# Nanobody mutations against a Microvirga DUF465 protein

The target is a DUF465 domain-containing protein from Microvirga.

Target sequence: MYAPDLPPLLQSLLATLADINFAYERERDKLSTSTRDMNLKIRLLEKLKQHHRQRREPYLQQLAILQERIRRMC

Starting nanobody (VHH), numbered sequentially along the chain: QVQLVESGGGLVQPGGSLRLSCAASGFTFRDYGMIWVRQAPGKGPEWIAYIYGSVTVNRDDSTKGRFTISRDNAKNTLYLQMTSLKPEDTALYYCARDDLYGDEPNYRGPGTQVTVSS

Every structure and binding outcome here is a computed prediction, with nothing measured.

## V57F/G102S

Is the V57F/G102S variant predicted to bind the target better than the starting design?

Result: Yes, it is a predicted improvement. In the binder's CDR2 loop, valine touches only target Q11, while phenylalanine also covers L14 and A15 on the same helix. In CDR3, serine keeps glycine's backbone hydrogen bond to target R56. Elsewhere, binder P45 engages target R26, and some CDR2 contacts lapse. The ring plausibly buries more nonpolar surface, but this variant cannot separate the mutations. Both carry forward as the working design.

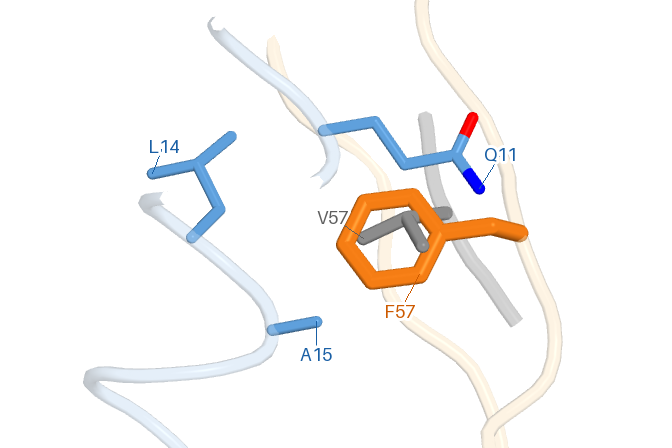
V57F with target Q11, L14 and A15, showing the old side chain in gray, the new one in orange and target residues in blue. Only one of the repeated predictions is pictured each time, with dashes for its possible hydrogen bonds; the text follows the consensus of the predictions, so the two can differ.

## F57W

Does F57W count as a gain, a loss or neutral for modelled binding?

Result: A large loss. Tryptophan still touches target Q11 but gives up L14 and A15. Its larger ring system probably cannot settle against the helix as phenylalanine does. The working design keeps F57.

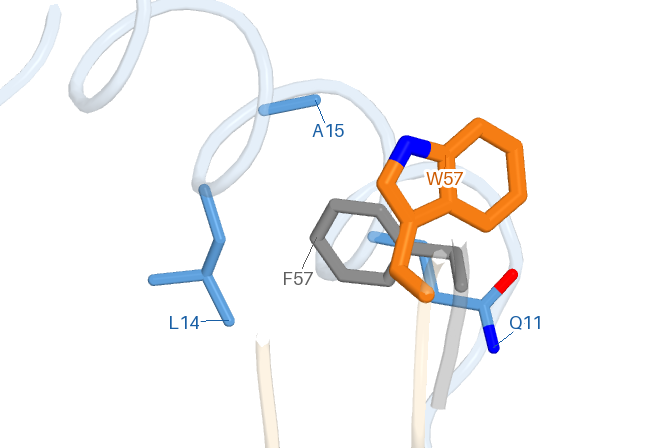
F57W beside target Q11, L14 and A15.

## F57V/L100F

Would F57V/L100F be a stronger or a weaker candidate for binding?

Result: Weaker, the prediction suggests. Valine loses target L14 and A15, although the new CDR3 phenylalanine adds target L17 and L60 to leucine's contacts. Binder P45 also stops resting against target F22 and R26, and binder R59 loses its salt bridge to target D19. Removing the CDR2 ring may outweigh the added packing, though neither mutation is isolated here. Neither is kept.

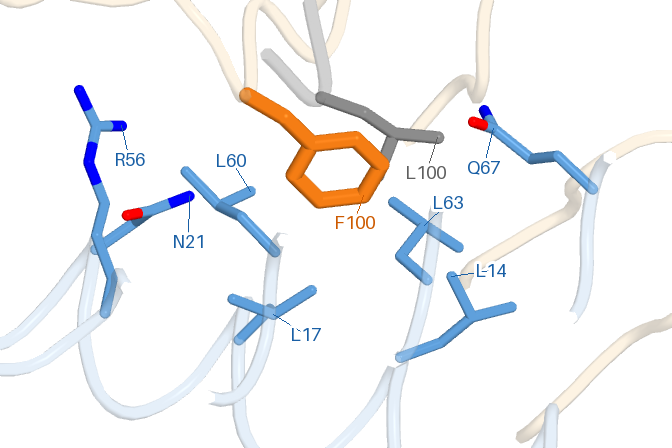
L100F among target L14, L17, R56, L60 and L63.

## L100F/E104R

How is predicted binding affected by L100F/E104R?

Result: It isn't, really. Like leucine, phenylalanine lies against target L14 and L63 and bonds through its backbone to R56. Further along CDR3, arginine removes the salt bridge to the positively charged target K49 and finds no lasting partner. The mutations may each matter little, or their effects may cancel. The working design is unchanged.

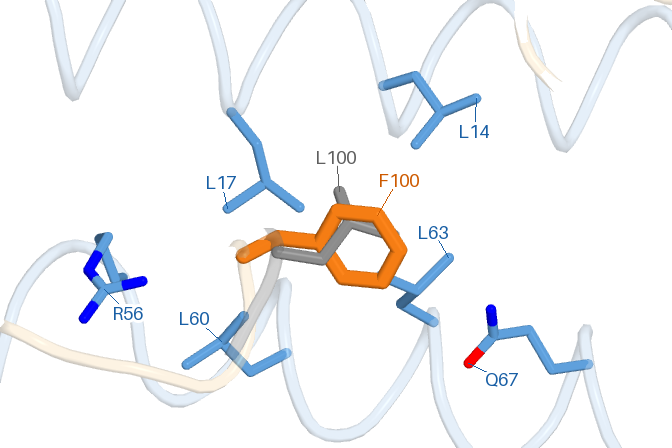
L100F with target L14, R56, L60 and L63.

## F57A

Is F57A expected to improve on the working design's binding?

Result: No, it is a large step backward. Alanine's methyl group reaches target Q11 but misses L14 and A15. Binder P45 loses its packing, and the salt bridge from binder R59 to target D19 disappears. New contacts from binder V55 and T56 apparently cannot replace the ring, so F57 stays.

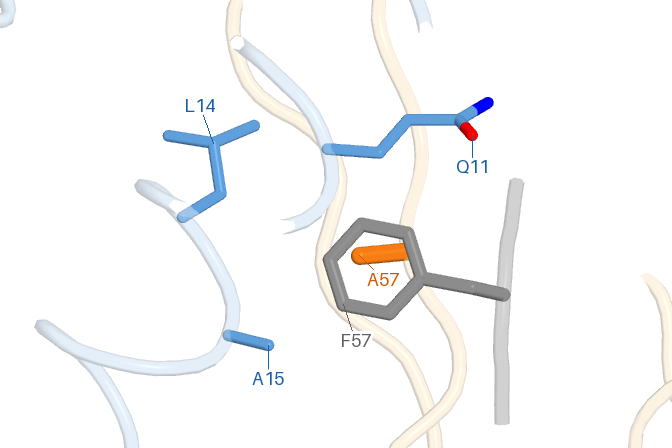
F57A facing target Q11, L14 and A15.

## D98Q

Is D98Q a predicted gain, loss or neutral change for binding?

Result: A loss. This CDR3 aspartate has no steady target partner, whereas glutamine forms a hydrogen bond to target N21. Other contacts shift both ways: binder D103 gains a salt bridge to target R56, but binder L100 leaves target L14 and binder Y101 loses its bond to target Q67. The new arrangement may seat the loop less well. D98 is retained.

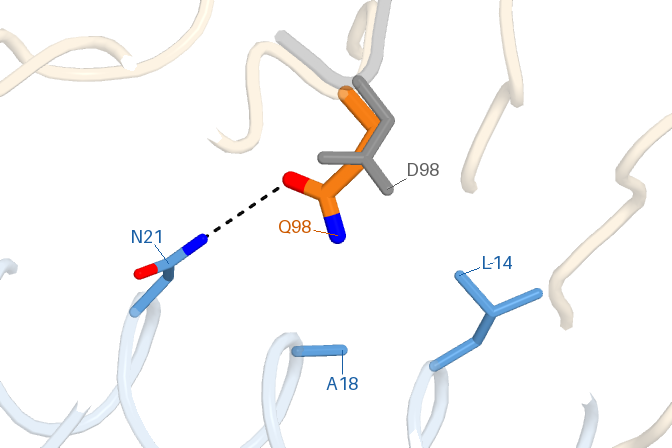
D98Q near target L14, A18 and N21.

## Y50N

Would Y50N make a stronger or a weaker binder in the model?

Result: Much weaker, it seems. This CDR2 tyrosine rests on target L14, and small, polar asparagine is probably a poor substitute against a leucine. The variant cannot be placed reliably on the target, so its contacts are unknown. The working design keeps Y50.

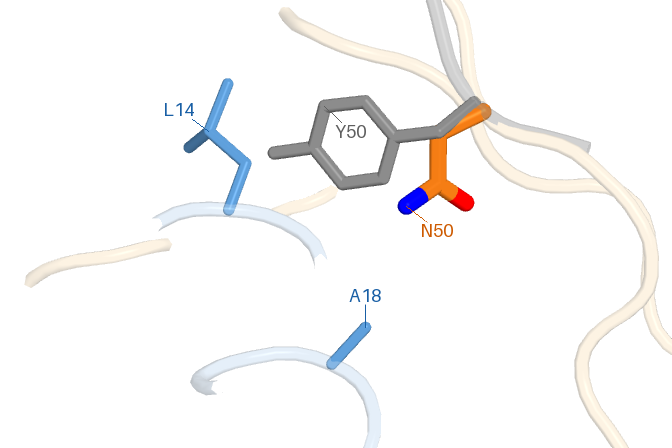
Y50N with target L14 and A18.

## Y52N

How does Y52N affect computed binding?

Result: Negatively. This CDR2 tyrosine both presses against target L14 and forms a hydrogen bond to target Q67. Asparagine keeps neither interaction. It can form hydrogen bonds, but is probably too short to make this one. Y52 stays.

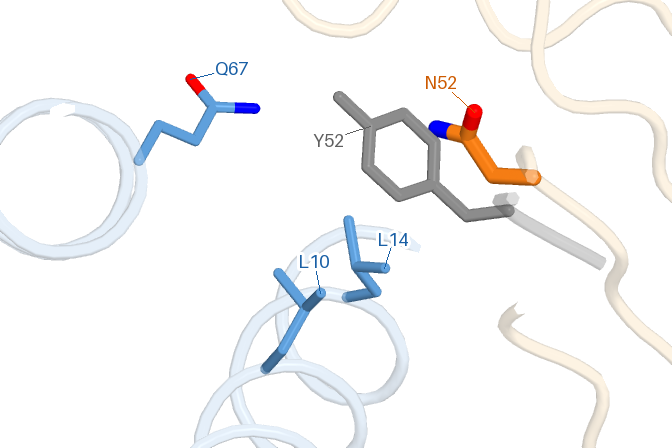
Y52N beside target L10, L14 and Q67.

## Y101I

Does Y101I improve predicted binding over the working design?

Result: No, it is a step backward. The CDR3 tyrosine lies across target L60, L63 and A64, with hydrogen bonds to Q67 and the A64 backbone. Isoleucine only grazes target R56. Hydrophobic character alone seems insufficient without the ring's reach and its hydroxyl, and the mutation is dropped.

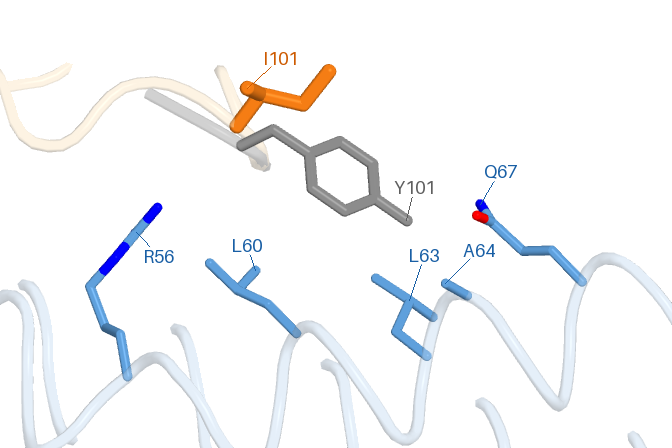
Y101I with target R56, L60, L63, A64 and Q67.

## S102K

Should S102K be labelled a gain, a loss or neutral for expected binding?

Result: A loss. Both residues bond to target R56 through the CDR3 backbone, and binder D103 even gains a salt bridge to that arginine. These contacts do not explain the decline. The working design keeps S102.

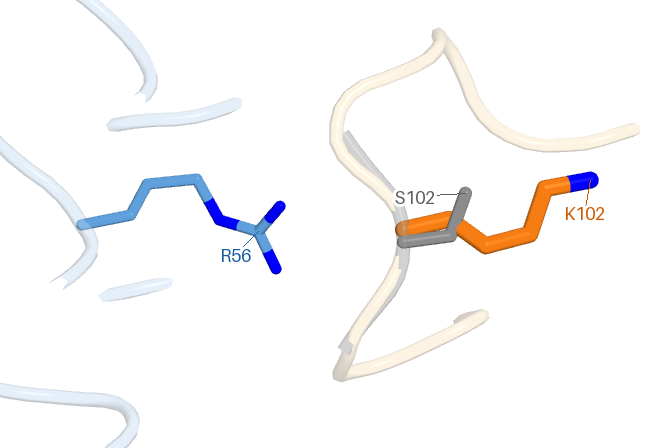
S102K next to target R56.

## Y50W

Is Y50W a stronger or a weaker candidate for binding?

Result: Far weaker, by prediction. Tyrosine sits against target L14, but with tryptophan no dependable bound arrangement emerges. Since asparagine also fares badly, this CDR2 site may need something close to tyrosine's size and shape. Y50 remains.

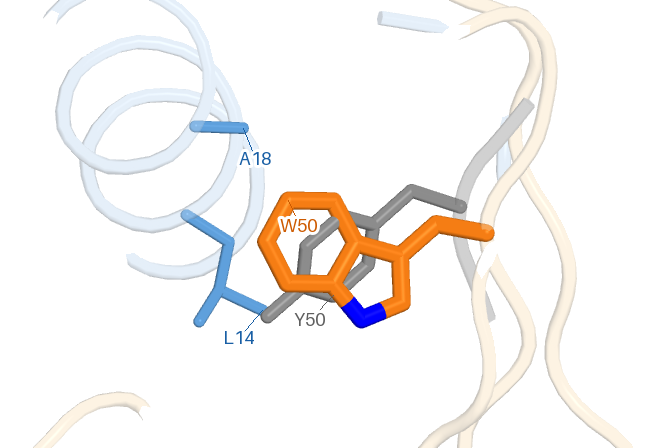
Y50W near target L14 and A18.

## Y101W/D103G

How does modelled binding respond to Y101W/D103G?

Result: Negatively. Tryptophan preserves the packing on target L60, L63 and A64 but lacks tyrosine's hydrogen bonds. Glycine gives up the salt bridge to target R53 and merely brushes Y24, H52 and R56. Between them in CDR3, binder S102 loses its backbone bond to target R56. The missing polar contacts are a likely cause, though the cost cannot be assigned to either mutation. Both are discarded.

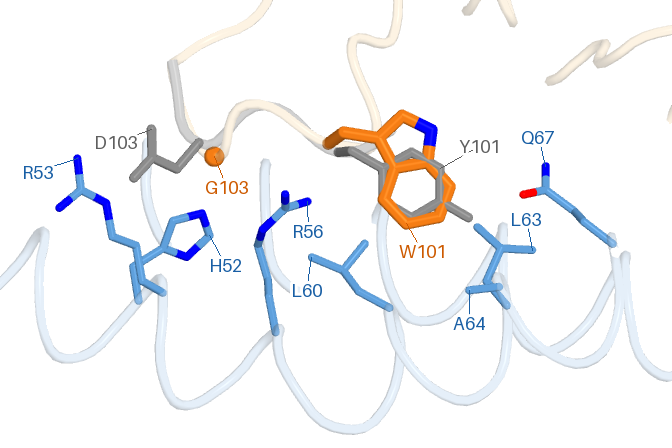
Y101W/D103G with target R53, R56, L60, L63, A64 and Q67.

## G53L

Is G53L an improvement on the working design in predicted binding?

Result: Yes, an improvement. Glycine makes no lasting target contact from this CDR2 position, while leucine reaches target I70. Binder V55 also gains packing on target Q11, and binder Y101 on target Q67. Pairing leucine with isoleucine plausibly extends the hydrophobic interface. G53L joins the working design.

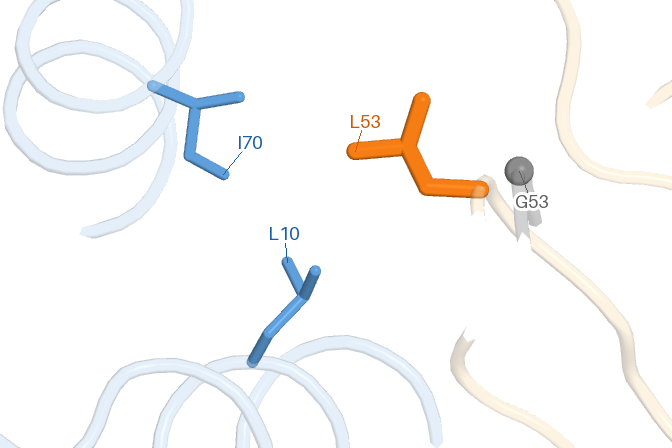
G53L beside target L10 and I70.

## Y101N

For computed binding, is Y101N a gain, a loss or neutral?

Result: A loss. Asparagine only skims target R56, abandoning tyrosine's packing and hydrogen bonds along the target helix from L60 to Q67. Neighboring binder L100 also loses target L14. A short polar group apparently cannot span this surface, so Y101 stays.

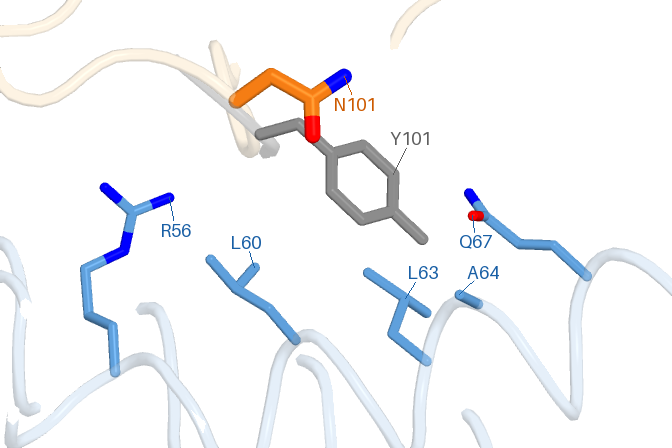
Y101N with target R56, L60, L63, A64 and Q67.

## L53I

Would L53I be expected to bind more strongly or more weakly?

Result: More weakly, it seems. Isoleucine loses leucine's contact with target I70, and binder V55 comes away from target Q11. The two side chains are equal in size, but isoleucine branches nearer the backbone, which may restrict its reach or alter the loop. The working design retains L53.

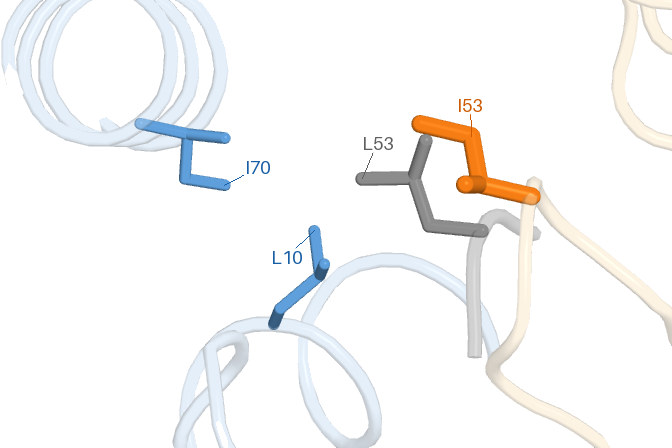
L53I near target L10 and I70.

## F57V

How is predicted binding affected by F57V alone?

Result: Negatively. Valine keeps target Q11 but loses L14 and A15. Binder Y50 picks up target A18, and binder T56 regains a backbone bond to target Q11, without making up the difference. With binder S102 unchanged, this variant isolates a benefit of phenylalanine, and F57 is kept.

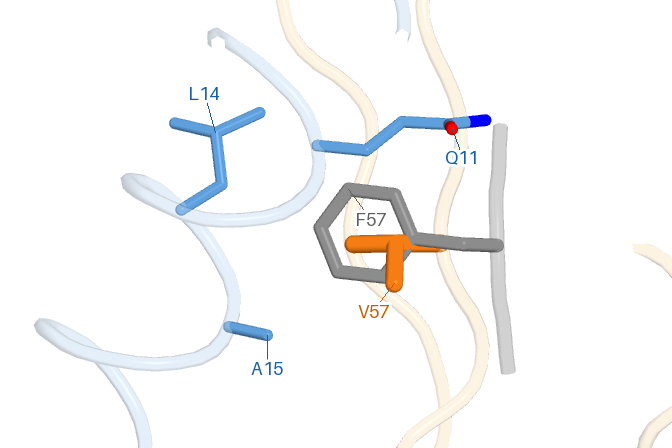
F57V facing target Q11, L14 and A15.

## L100V/D103W

Does L100V/D103W surpass the working design in modelled binding?

Result: No, it is a step backward. The shorter valine holds target L63 and R56 but loses L14. Tryptophan trades the salt bridge to target R53 for packing on N21, F22, Y24, E25 and H52, while binder S102 loses its bond to target R56. The broad new surface apparently does not repay these losses, though either mutation could be responsible. Neither carries forward.

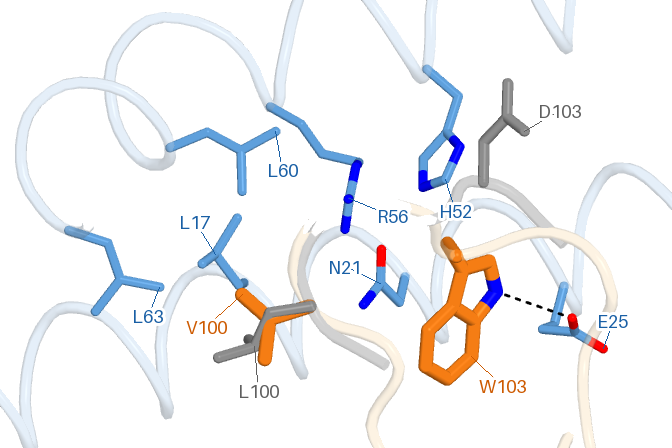
L100V/D103W among target N21, E25, H52, R56 and L63.

## L100F

Is L100F alone a gain, a loss or neutral for predicted binding?

Result: A gain. Phenylalanine keeps leucine's packing on target L14 and L63 and its backbone bond to R56, so the partners alone do not explain it. The ring may fill the space between the target leucines more fully. If so, F57V and E104R may mask that benefit in the earlier pairings, although those variants also lack binder L53. L100F enters the working design.

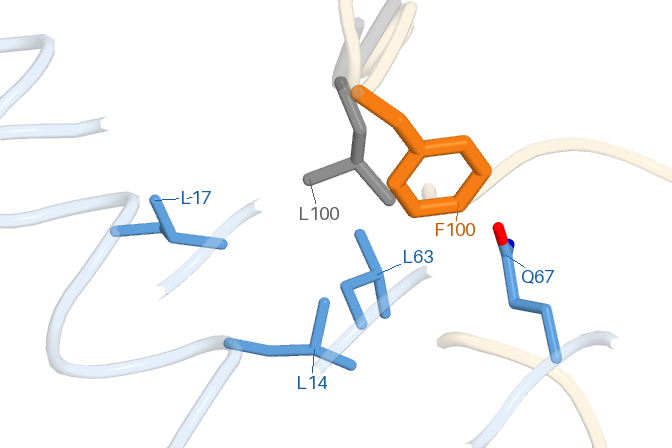
L100F with target L14, L17, L63 and Q67.

## Y101N in the F100 background

With binder F100 in place, would Y101N be a stronger or a weaker candidate?

Result: Weaker, according to the prediction. Asparagine makes only glancing contact with target R56. Tyrosine's packing on target L60, L63, A64 and Q67 disappears along with its hydrogen bonds, and the adjacent phenylalanine does not seem to compensate. Y101 stays.

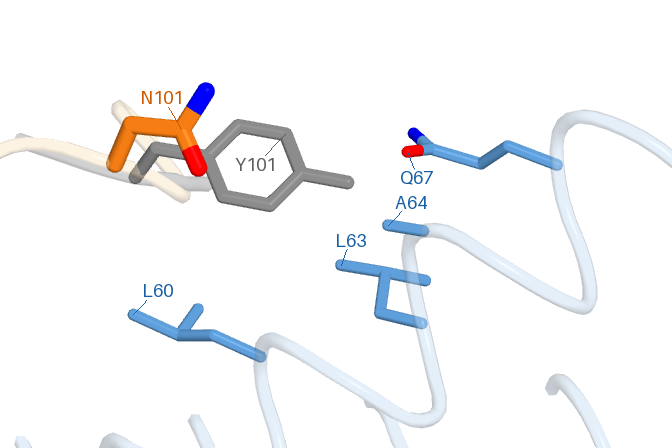
Y101N beside target L60, L63, A64 and Q67.

## G53L/V57F/L100F/G102S

The best design overall carries G53L/V57F/L100F/G102S. It is predicted to bind far better than the starting nanobody, with a confidently modelled interface.

Final sequence: QVQLVESGGGLVQPGGSLRLSCAASGFTFRDYGMIWVRQAPGKGPEWIAYIYLSVTFNRDDSTKGRFTISRDNAKNTLYLQMTSLKPEDTALYYCARDDFYSDEPNYRGPGTQVTVSS

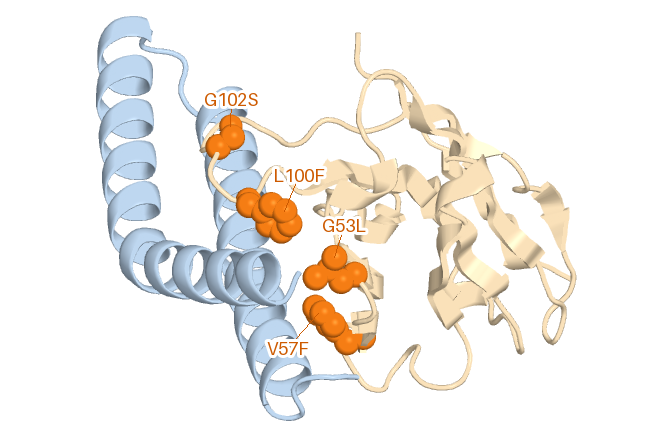
The whole final complex, with the target in pale blue, the binder in pale orange and side chains that differ from the start as orange spheres.

## What does this target want from a binder?

The predictions favor well-fitted nonpolar side chains against the target's helices, especially around target L14, which binder Y50, Y52, F57 and F100 all touch. In CDR2, they favor tyrosines at 50 and 52, leucine at 53 to reach target I70, and phenylalanine at 57 to cover target Q11, L14 and A15. Binder I35, V37, P45 and W47 gather around target F22, though no variant tests them.

In CDR3, they favor phenylalanine at 100 and tyrosine at 101, which combines packing with hydrogen bonds to target A64 and Q67. The loop's backbone holds target R56, while binder D103 and E104 pair with target R53 and K49. Acidic side chains look suitable there, but neither is mutated alone.

The predictions argue against tryptophan at binder positions 50 and 57, small replacements for the rings at 50, 52, 57 and 101, and isoleucine at 53 or 101. They also disfavor D98Q and S102K, even though both add polar contacts. A new contact seems most useful when it leaves the existing ones in place.